# Designing a nanobody against the Virus ReqiPepy6 Gp37-like protein

Target, the Virus ReqiPepy6 Gp37-like protein from Bacillales: MNSFKRESNIIMGRASLSSYYFDYEFDVEYTDEPKKNHAEVTFYNLSSDRINRISRGDPLIINAGYENDVGSCFVGVVYEADTTKEGVDRETTVKAVDGTDQRDKLRVNKTYKEGTRASQIITDLCNIVGLSVGALNLPNDVQYRQGKHEAGTILYRLRLLAEDCGAKFNINKGLAYFRPPGEGDEVRFIFSPERGLVGSPEPFVEEDEDGNEIKGYNVKALLNHRVQADSIIEIKSKNVNGSFRVRKANHSGQTDGDEWYTEMEVVE

Starting nanobody, numbered sequentially along the chain: QVQLVESGGGLVQAGGSLRLSCAASGFTVSRKLMYWYRQAPGKEREWVAAISKFDSRTEYADSVKGRFTISRDNAKNTVYLQMNSLKPEDTAVYYCYVRKGTYYWGQGTQVTVSA

The predicted pose of the binder on its target:
């Protein structure tokens, strides 16, 4: 257990629940794929008034870190809350997704005129689905000389538009990112044994759809709110050194326990 | 072994004051988030007040803000609830509570506020 003072709060609806006054656990999962990221918070002995105020669609923000270094691990909306009771004790589990809980079902049937560029269509579809654009870095901003008809699930159409332009599409903290494959956001943080790295990175190897080897590491660190999917991190350790892209990440914490970690799958 | 022992309850007239004590053993009160809860007859146990670990930040249920004060004495390993301007609605068994891997409750102390 590190010696830094842990600090956290949960924004849920209009309420702010600080780790100074509430016991809870959280678990946040990120992926670099174009699908929603998921979070879960479990509160212990939350008052009936607070339980009754939890509504589907409420904002849920998980802030965590250390004194003077707290930031968001997750930003999203509640889709489920469930309370179980054992004797006098109650547990309330709140589940959330980044973005809206219905965005993956929104459809479009729209025709874009001759000469429209992919960037224009992407921006319009993001507005319709309620996503703000975090990055729009298209290697080739395709011009559809004969126009473009977009019909179907908006998130799927966005993925195809990104592919037309040589880009990858993913969602982090309710923002849409369109970037060349392998690009990500630099995390200005070096993981080392002295700076949050827990144990040694564990190597793995897998194959992509073309049969090529993908080499990477499973990395465990003290909780670091800066890490999300497509973060570029630096590792300096005895047997692993370099910059790596995060393709999956998990933040987990217990306000009254030992859990306070960020776990990552990283690739070269 | 974690133990919490409440004391200081009793019968008091509306408008009066009481101070409850929670003597703790098996852990250090300044290192844990400490709570007072209460339970009126036929009602569920409800949160009343909390005091943060390490520093002395406090939080209260709306029904008791301005009237109740939670505090602690680290030398005595004891948490207090000063209750002023008591109302009949404050009549309940008051419990000290801490979470240390699991839930720990004291036996409770009865507070009765007569009209």
């Amino acid at each position: 257990m590190n010696s830094f003072k842990r600090e956290s709060n949960i924004i849920m609806g209009r309420a702010s629940l600080s780790s100074y006054y509430f016991d809870y656990e959280f678990d946040v999962e990120y992926t670099d794929e174009p699908k929603k990221n998921h979070a879960e918070v479990t509160f212990y002995n939350l008052s009936s008034d607070r339980i009754n105020r939890i509504s589907r669609g409420d904002p849920l923000i998980i802030n965590a870190g250390y004194e003077n270094d707290v930031g968001s691990c997750f930003v999203g909306v509640v889709y489920e809350a469930d309370t179980t009771k054992e004797g006098v004790d109650r547990e309330t589990t709140v589940k959330a997704v980044d973005g809206t809980d219905q965005r993956d079902k929104l459809r479009v049937n729209k025709t874009y005129k001759e000469g429209t560029r992919a960037s224009q269509i992407i921006t319009d579809l993001c507005n319709i689905v309620g996503l703000s654009v975090g990055a729009l870095n298209l290697p080739n901003d395709v011009q559809y000389r004969q126009g473009k008809h977009e019909a179907g699930t908006i998130l799927y159409r966005l993925r195809l538009l990104a592919e037309d332009c040589g880009a990858k599409f993913n969602i982090n903290k309710g923002l849409a990112y369109f970037r060349p494959p392998g690009e990500g956001d630099e995390v200005r943080f070096i993981f080392s044994p002295e700076r949050g790295l827990v144990g040694s990175p564990e190597p793995f190897v897998e194959e992509d759809e073309d049969g090529n080897e993908i080499k990477g590491y499973n990395v465990k660190a003290l909780l670091n709110h800066r890490v999300q999917a497509d973060s570029i991190i630096e590792i300096k350790s005895k047997n692993v050194n370099g910059s790596f892209r995060v393709r999956k990440a998990n933040h987990s914490g217990q306000t009254d326990g030992d859990e306070w970690y960020t776990e990552m799958e990283v690739v070269e | 072994q974690v133990q919490l022992v409440e004391s200081g309850g009793g019968l008091v007239q509306a408008g009066g004051s009481l101070r409850l004590s929670c003597a703790a053993s098996g852990f250090t009160v300044s290192r844990k988030l400490m709570y007072w809860y209460r339970q009126a007859p036929g009602k569920e146990r409800e949160w009343v007040a909390a005091i943060s670990k390490f520093d002395s930040r406090t939080e209260y249920a709306d029904s008791v803000k301005g009237r109740f004060t939670i505090s602690r004495d680290n030398a005595k390993n004891t948490v207090y609830l000063q209750m002023n301007s008591l109302k009949p609605e404050d009549t309940a068994v008051y419990y000290c509570y801490v979470r240390k891997g699991t839930y720990y409750w004291g036996q409770g102390t009865q507070v009765t506020v007569s009209a």

All structures and binding effects here are computed, not measured.

## R57->G/Y103->F

What happens when the binder takes R57->G in CDR2 and Y103->F in CDR3?

Prediction: Modelled affinity falls sharply, and the starting design remains the running best. R57 lies against target Y20 and Y21, and Y103 against target Y44 and D89. Glycine removes a whole side chain and phenylalanine a hydroxyl, but the variant has no reliable binding pose to show which matters.

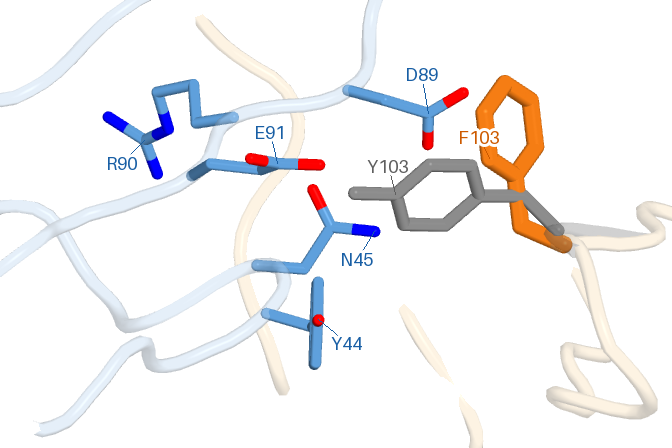
Y103->F overlaid on the earlier pose near target Y44, D89 and R90, with the old side chain gray, the new one orange and target residues blue. Dashes in these pictures mark polar contacts in a single prediction; only those that persist from model to model count as bonds in the text.

## R57->Y/Y97->S/G101->H

How does R57->Y fare alongside Y97->S/G101->H in CDR3?

Prediction: These swaps are expected to reduce affinity greatly and are dropped. Serine is probably too short to reproduce Y97's hydrogen bond to target N45, while histidine adds bulk where G101 grazes target D256. With the pose uncertain, neither explanation is established.

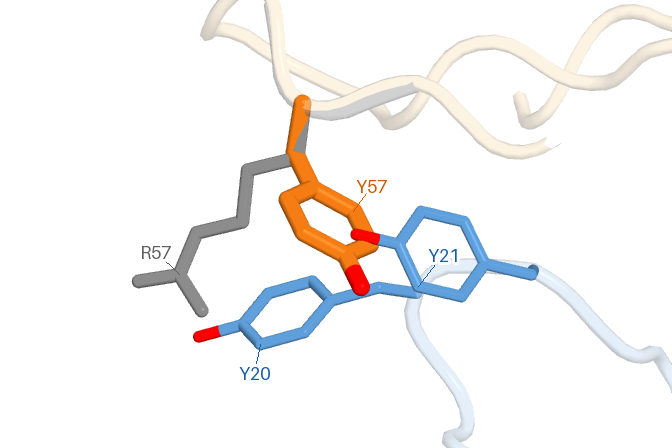
R57->Y overlaid on the earlier pose beside target Y20 and Y21.

## K32->R/A50->L/G101->Y

What follows from K32->R/A50->L/G101->Y, one swap in each CDR?

Prediction: The combination is predicted to be very damaging and is discarded. Arginine keeps the charge behind K32's salt bridge to target D256, but the other swaps enlarge small residues near target Y21 and D256. Crowding is possible, though no dependable pose emerges.

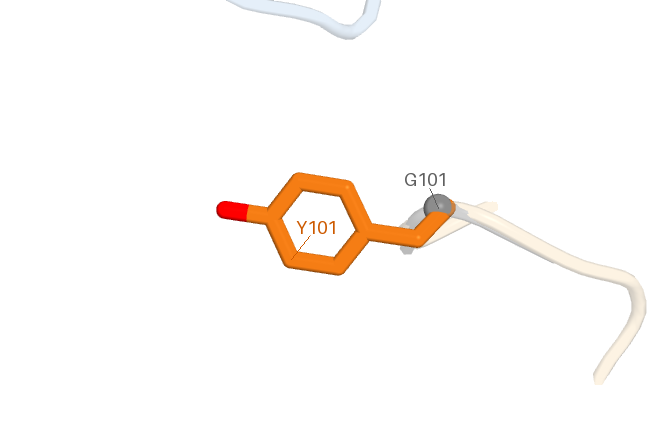
G101->Y overlaid on the earlier pose, with no target residue close enough to draw.

## Y35->F/R57->F/Y97->G

What does Y35->F in CDR1 do together with R57->F/Y97->G?

Prediction: Computed affinity drops steeply, so the starting design stays. The variant cannot be placed with confidence. It lacks the hydroxyls through which binder Y35 and Y97 can hydrogen-bond to target D23 and N45, a plausible cost that cannot be separated from replacing R57.

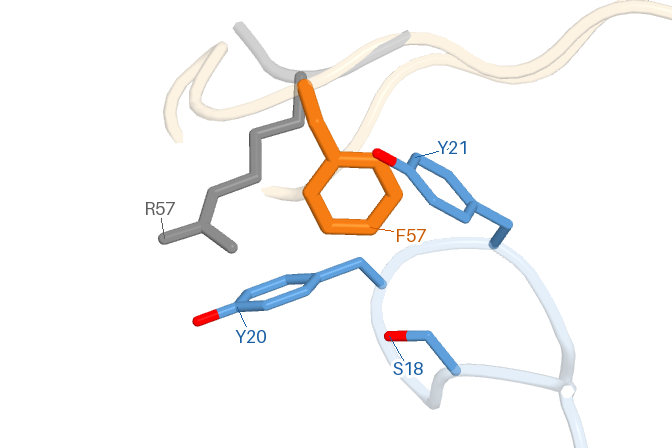
R57->F overlaid on the earlier pose near target S18, Y20 and Y21.

## A50->F/R57->I/R99->N

Where does A50->F/R57->I/R99->N leave the binder?

Prediction: A large loss of affinity is expected, and the swaps are set aside. Phenylalanine adds bulk near target Y21, while isoleucine and asparagine shorten side chains resting on target Y20/Y21 and D23/Y44, respectively. The pose is too uncertain to assign a cause.

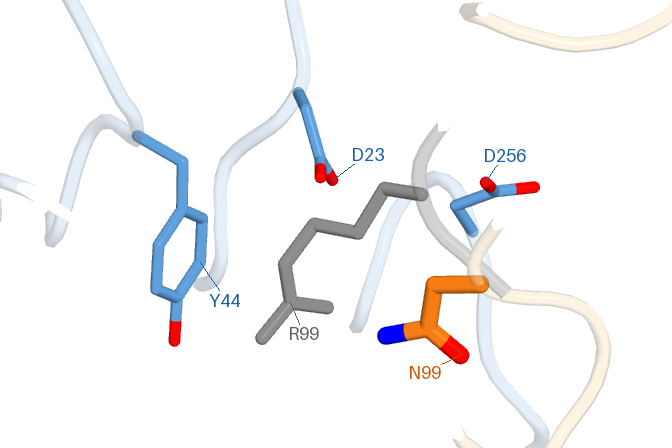
R99->N with target D23, Y44 and D256.

## R31->S/R99->H/T102->G

What comes of R31->S in CDR1 with R99->H/T102->G in CDR3?

Prediction: Modelled affinity rises, and this variant becomes the running best. H99 keeps arginine's contacts with target D23 and Y44 and adds a hydrogen bond to D23, so a compact polar ring seems to suit this spot. Binder R31 and T102 had no stable target contact; S31 just brushes target D256, and G102 stays clear. Binder K53 also gains a salt bridge to D256. The three swaps share the credit.

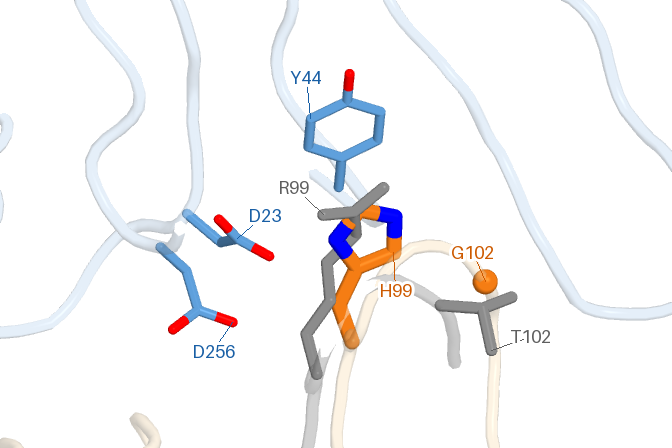
R99->H/T102->G with target D23, Y44 and D256.

## K32->Y/A50->L

How does the running best respond to K32->Y/A50->L?

Prediction: The pair is expected to enhance affinity and is carried forward. Y32 gives up the salt bridge to target D256 but still rests against it, and L50 meets target Y21 as alanine did. Binder H99 gains a hydrogen bond to D256, perhaps compensating, although hydrogen bonds from binder Y35, Y37 and E44 to target Y21, N45 and S48 disappear. L50 also appeared in a heavy predicted loss, so its partners evidently matter.

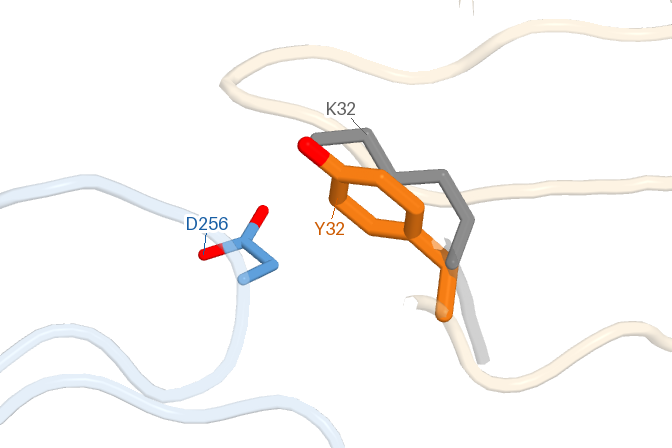
K32->Y beside target D256.

## L50->A/S52->A

What is the effect of L50->A/S52->A in CDR2?

Prediction: Computed affinity falls a long way, and neither swap is kept. A50 loses leucine's contact with target Y21, while A52 still touches target Y20. Binder Y35 regains its hydrogen bond to the Y21 backbone but loses one to target D23, and binder Y32 slips off target D256. The cost may lie in these wider shifts.

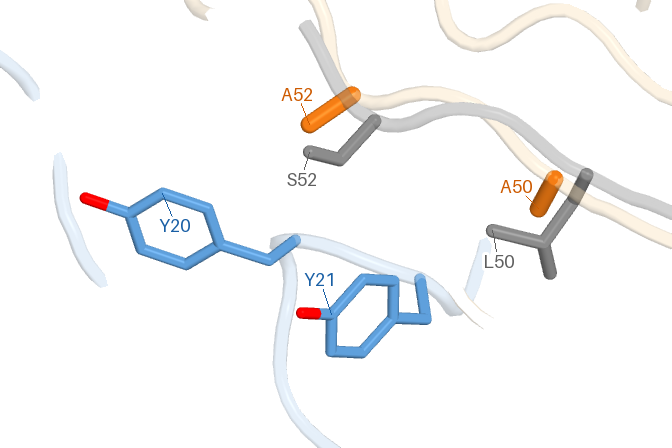
L50->A/S52->A beside target Y20 and Y21.

## L33->I/L50->A/S52->A

What if L50->A/S52->A comes with L33->I in CDR1?

Prediction: This set is predicted to be tolerated, with no clear gain, so the running best stands. Like leucine, I33 sits against target Y20, Y21 and F22, and the Y32 and Y35 contacts lost in the previous variant survive. Isoleucine is the only difference between the two, so its branched shape may steady CDR1 in this setting.

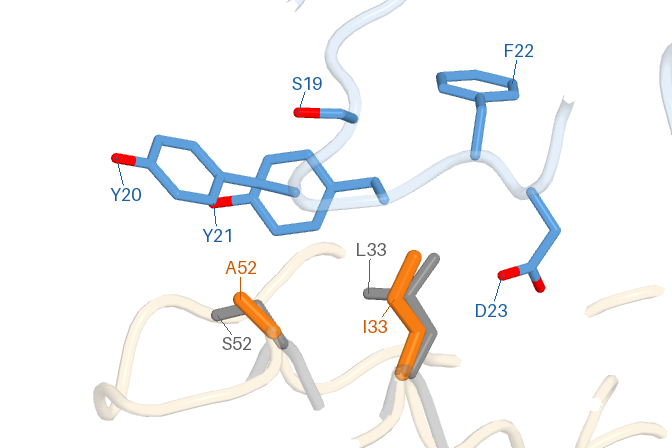
L33->I/S52->A with target residues S19 to D23.

## S30->N/L33->I

How does S30->N/L33->I play out in CDR1?

Prediction: Modelled affinity holds level, and the swaps are not adopted. Binder position 30 makes no lasting target contact with either residue, and I33 covers the same aromatic patch as leucine. Isoleucine's benefit apparently depends on the surrounding sequence.

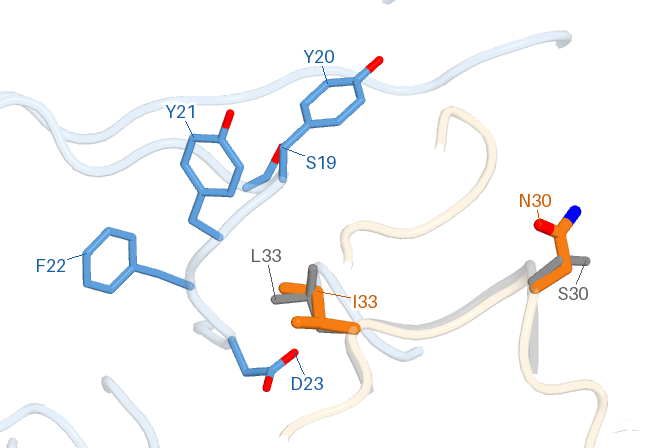
S30->N/L33->I with target residues S19 to D23.

## R57->Q/Y97->L/G101->D

What does R57->Q/Y97->L/G101->D bring?

Prediction: It is expected to reduce affinity severely and is left behind. No trustworthy pose results. Glutamine offers target Y20 and Y21 less reach than arginine, and leucine's side chain cannot hydrogen-bond to target N45. Aspartate may repel target D256, which the backbone of binder G101 hydrogen-bonds in the running best.

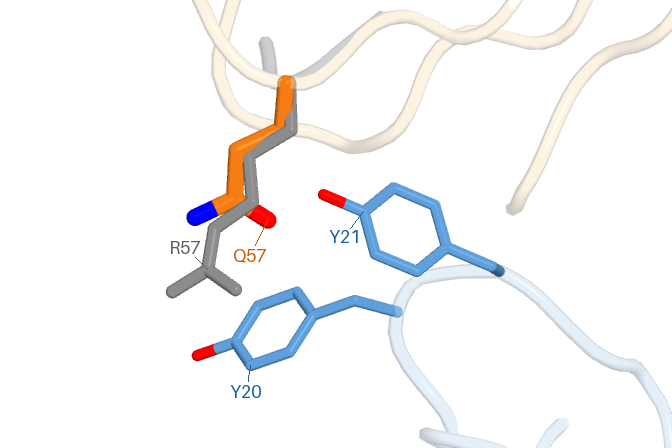
R57->Q overlaid on the earlier pose beside target Y20 and Y21.

## Y32->R/S52->V

How does the binder take Y32->R/S52->V?

Prediction: Computed affinity plunges, leaving the running best in place. Arginine could in principle pair with target D256, where Y32 rests, while valine may crowd target Y20, which S52 touches. Without a credible pose, either swap could be responsible.

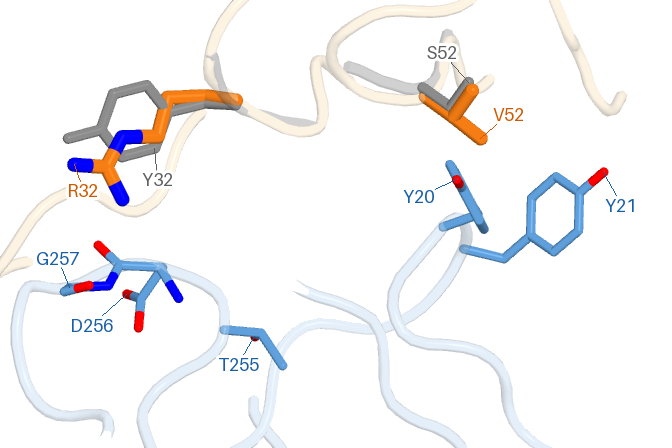
Y32->R/S52->V overlaid on the earlier pose near target Y20, Y21 and D256.

## L33->P/L50->A/H99->Y

What results from L33->P/L50->A/H99->Y?

Prediction: The trio is predicted to be highly damaging and is not retained. P33 keeps target Y20 and Y21 but loses F22, and A50 only skims Y21. Y99 still meets target D23 and Y44 but lacks histidine's hydrogen bond to D256. Both the aromatic and the acidic patch thus seem less well served.

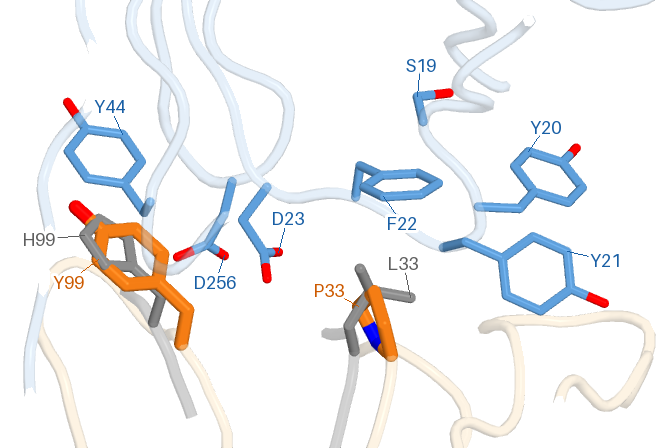
L33->P/H99->Y with target Y20, Y21, F22, D23, Y44 and D256.

## L33->I/L50->A/E59->L

What happens when L33->I/L50->A is joined by E59->L in CDR2?

Prediction: The combination is predicted to be advantageous and becomes the running best. I33 preserves the aromatic contacts, and A50 loosens its touch on target Y21. L59 replaces a charged side chain against Y21 with a hydrophobic one, plausibly a better partner for the ring. Binder Y35 now lies against Y21 and hydrogen-bonds its backbone, and binder D55 trades contact with target Y20 for a salt bridge to target K5. No variant isolates L59.

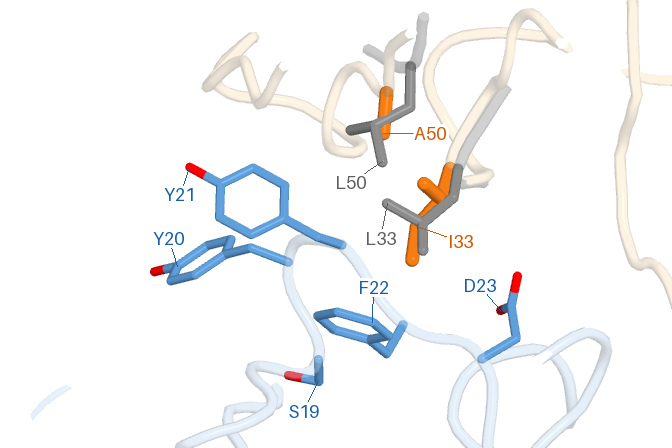
L33->I/L50->A with target residues S19 to D23.

## S52->I/H99->L/Y103->R

How does S52->I/H99->L/Y103->R compare with the running best?

Prediction: Modelled affinity falls heavily, and the swaps are rejected. The pose is unresolved, so causes are tentative. Isoleucine adds bulk beside target Y20, and leucine cannot supply H99's hydrogen bond to target D256. Arginine replaces a tyrosine that lies against target Y44, N45 and D89 and hydrogen-bonds the R90 backbone.

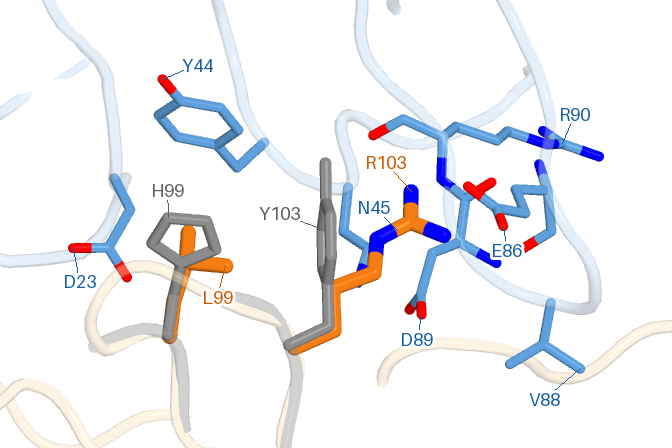
H99->L/Y103->R overlaid on the earlier pose near target D23, Y44, N45, D89 and R90.

## Y32->L/Y35->H

What does Y32->L/Y35->H do in CDR1?

Prediction: Affinity is expected to stay about the same, and the running best is unchanged. L32 rests on target D256 as tyrosine did, suggesting that a ring is optional there. H35 keeps the hydrogen bond to target D23 while losing the Y21 contacts, so D23 may be the more important partner.

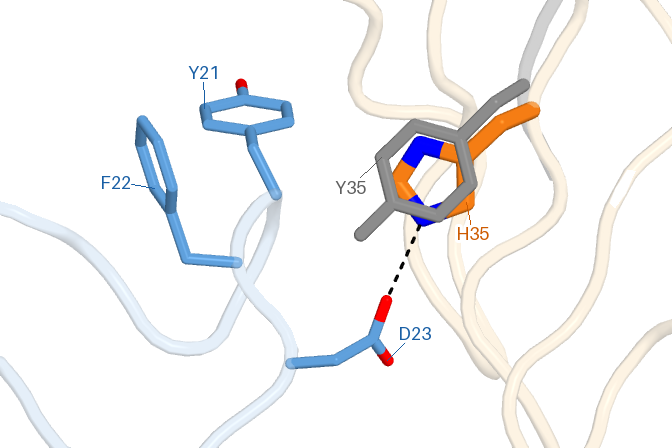
Y35->H with target Y21, F22 and D23.

## What the target wants from a binder

The best design carries R31->S/K32->Y/L33->I/E59->L/R99->H/T102->G, with alanine restored at position 50. Its modelled interface is confident, and its predicted affinity is far above that of the start.

Final nanobody: QVQLVESGGGLVQAGGSLRLSCAASGFTVSSYIMYWYRQAPGKEREWVAAISKFDSRTLYADSVKGRFTISRDNAKNTVYLQMNSLKPEDTAVYYCYVHKGGYYWGQGTQVTVSA

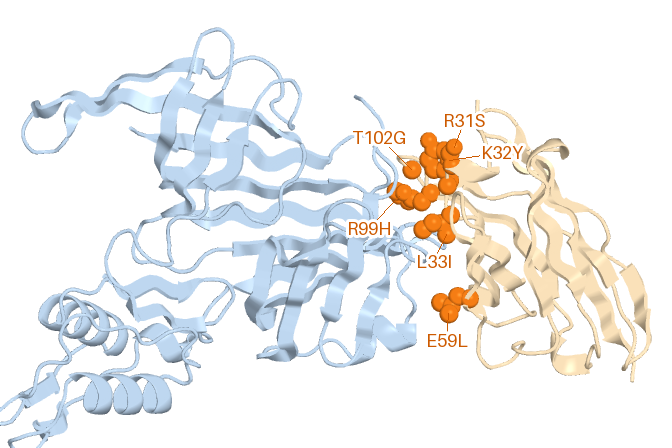
The final complex, with the target pale blue, the binder pale orange and side chains that differ from the start as orange spheres.

Against the target's aromatic Y20, Y21 and F22, the predictions favor isoleucine or leucine at binder position 33, supported by L59, a small S52 and the long R57. Around the target's acidic D23 and D256, they favor hydrogen bonding from tyrosine or histidine at binder position 35, H99 and the G101 backbone, with uncharged tyrosine or leucine at 32. Binder Y97, Y103 and W105 supply rings and hydrogen bonds along target Y44, N45 and V88 to R90, while binder E44 and D55 pair with target R90 and K5.

The predictions disfavor replacing binder R57, Y97, G101 or Y103, enlarging S52, and placing arginine at 32 or proline at 33. Each of these appears only alongside other swaps, so they are cautions rather than isolated effects.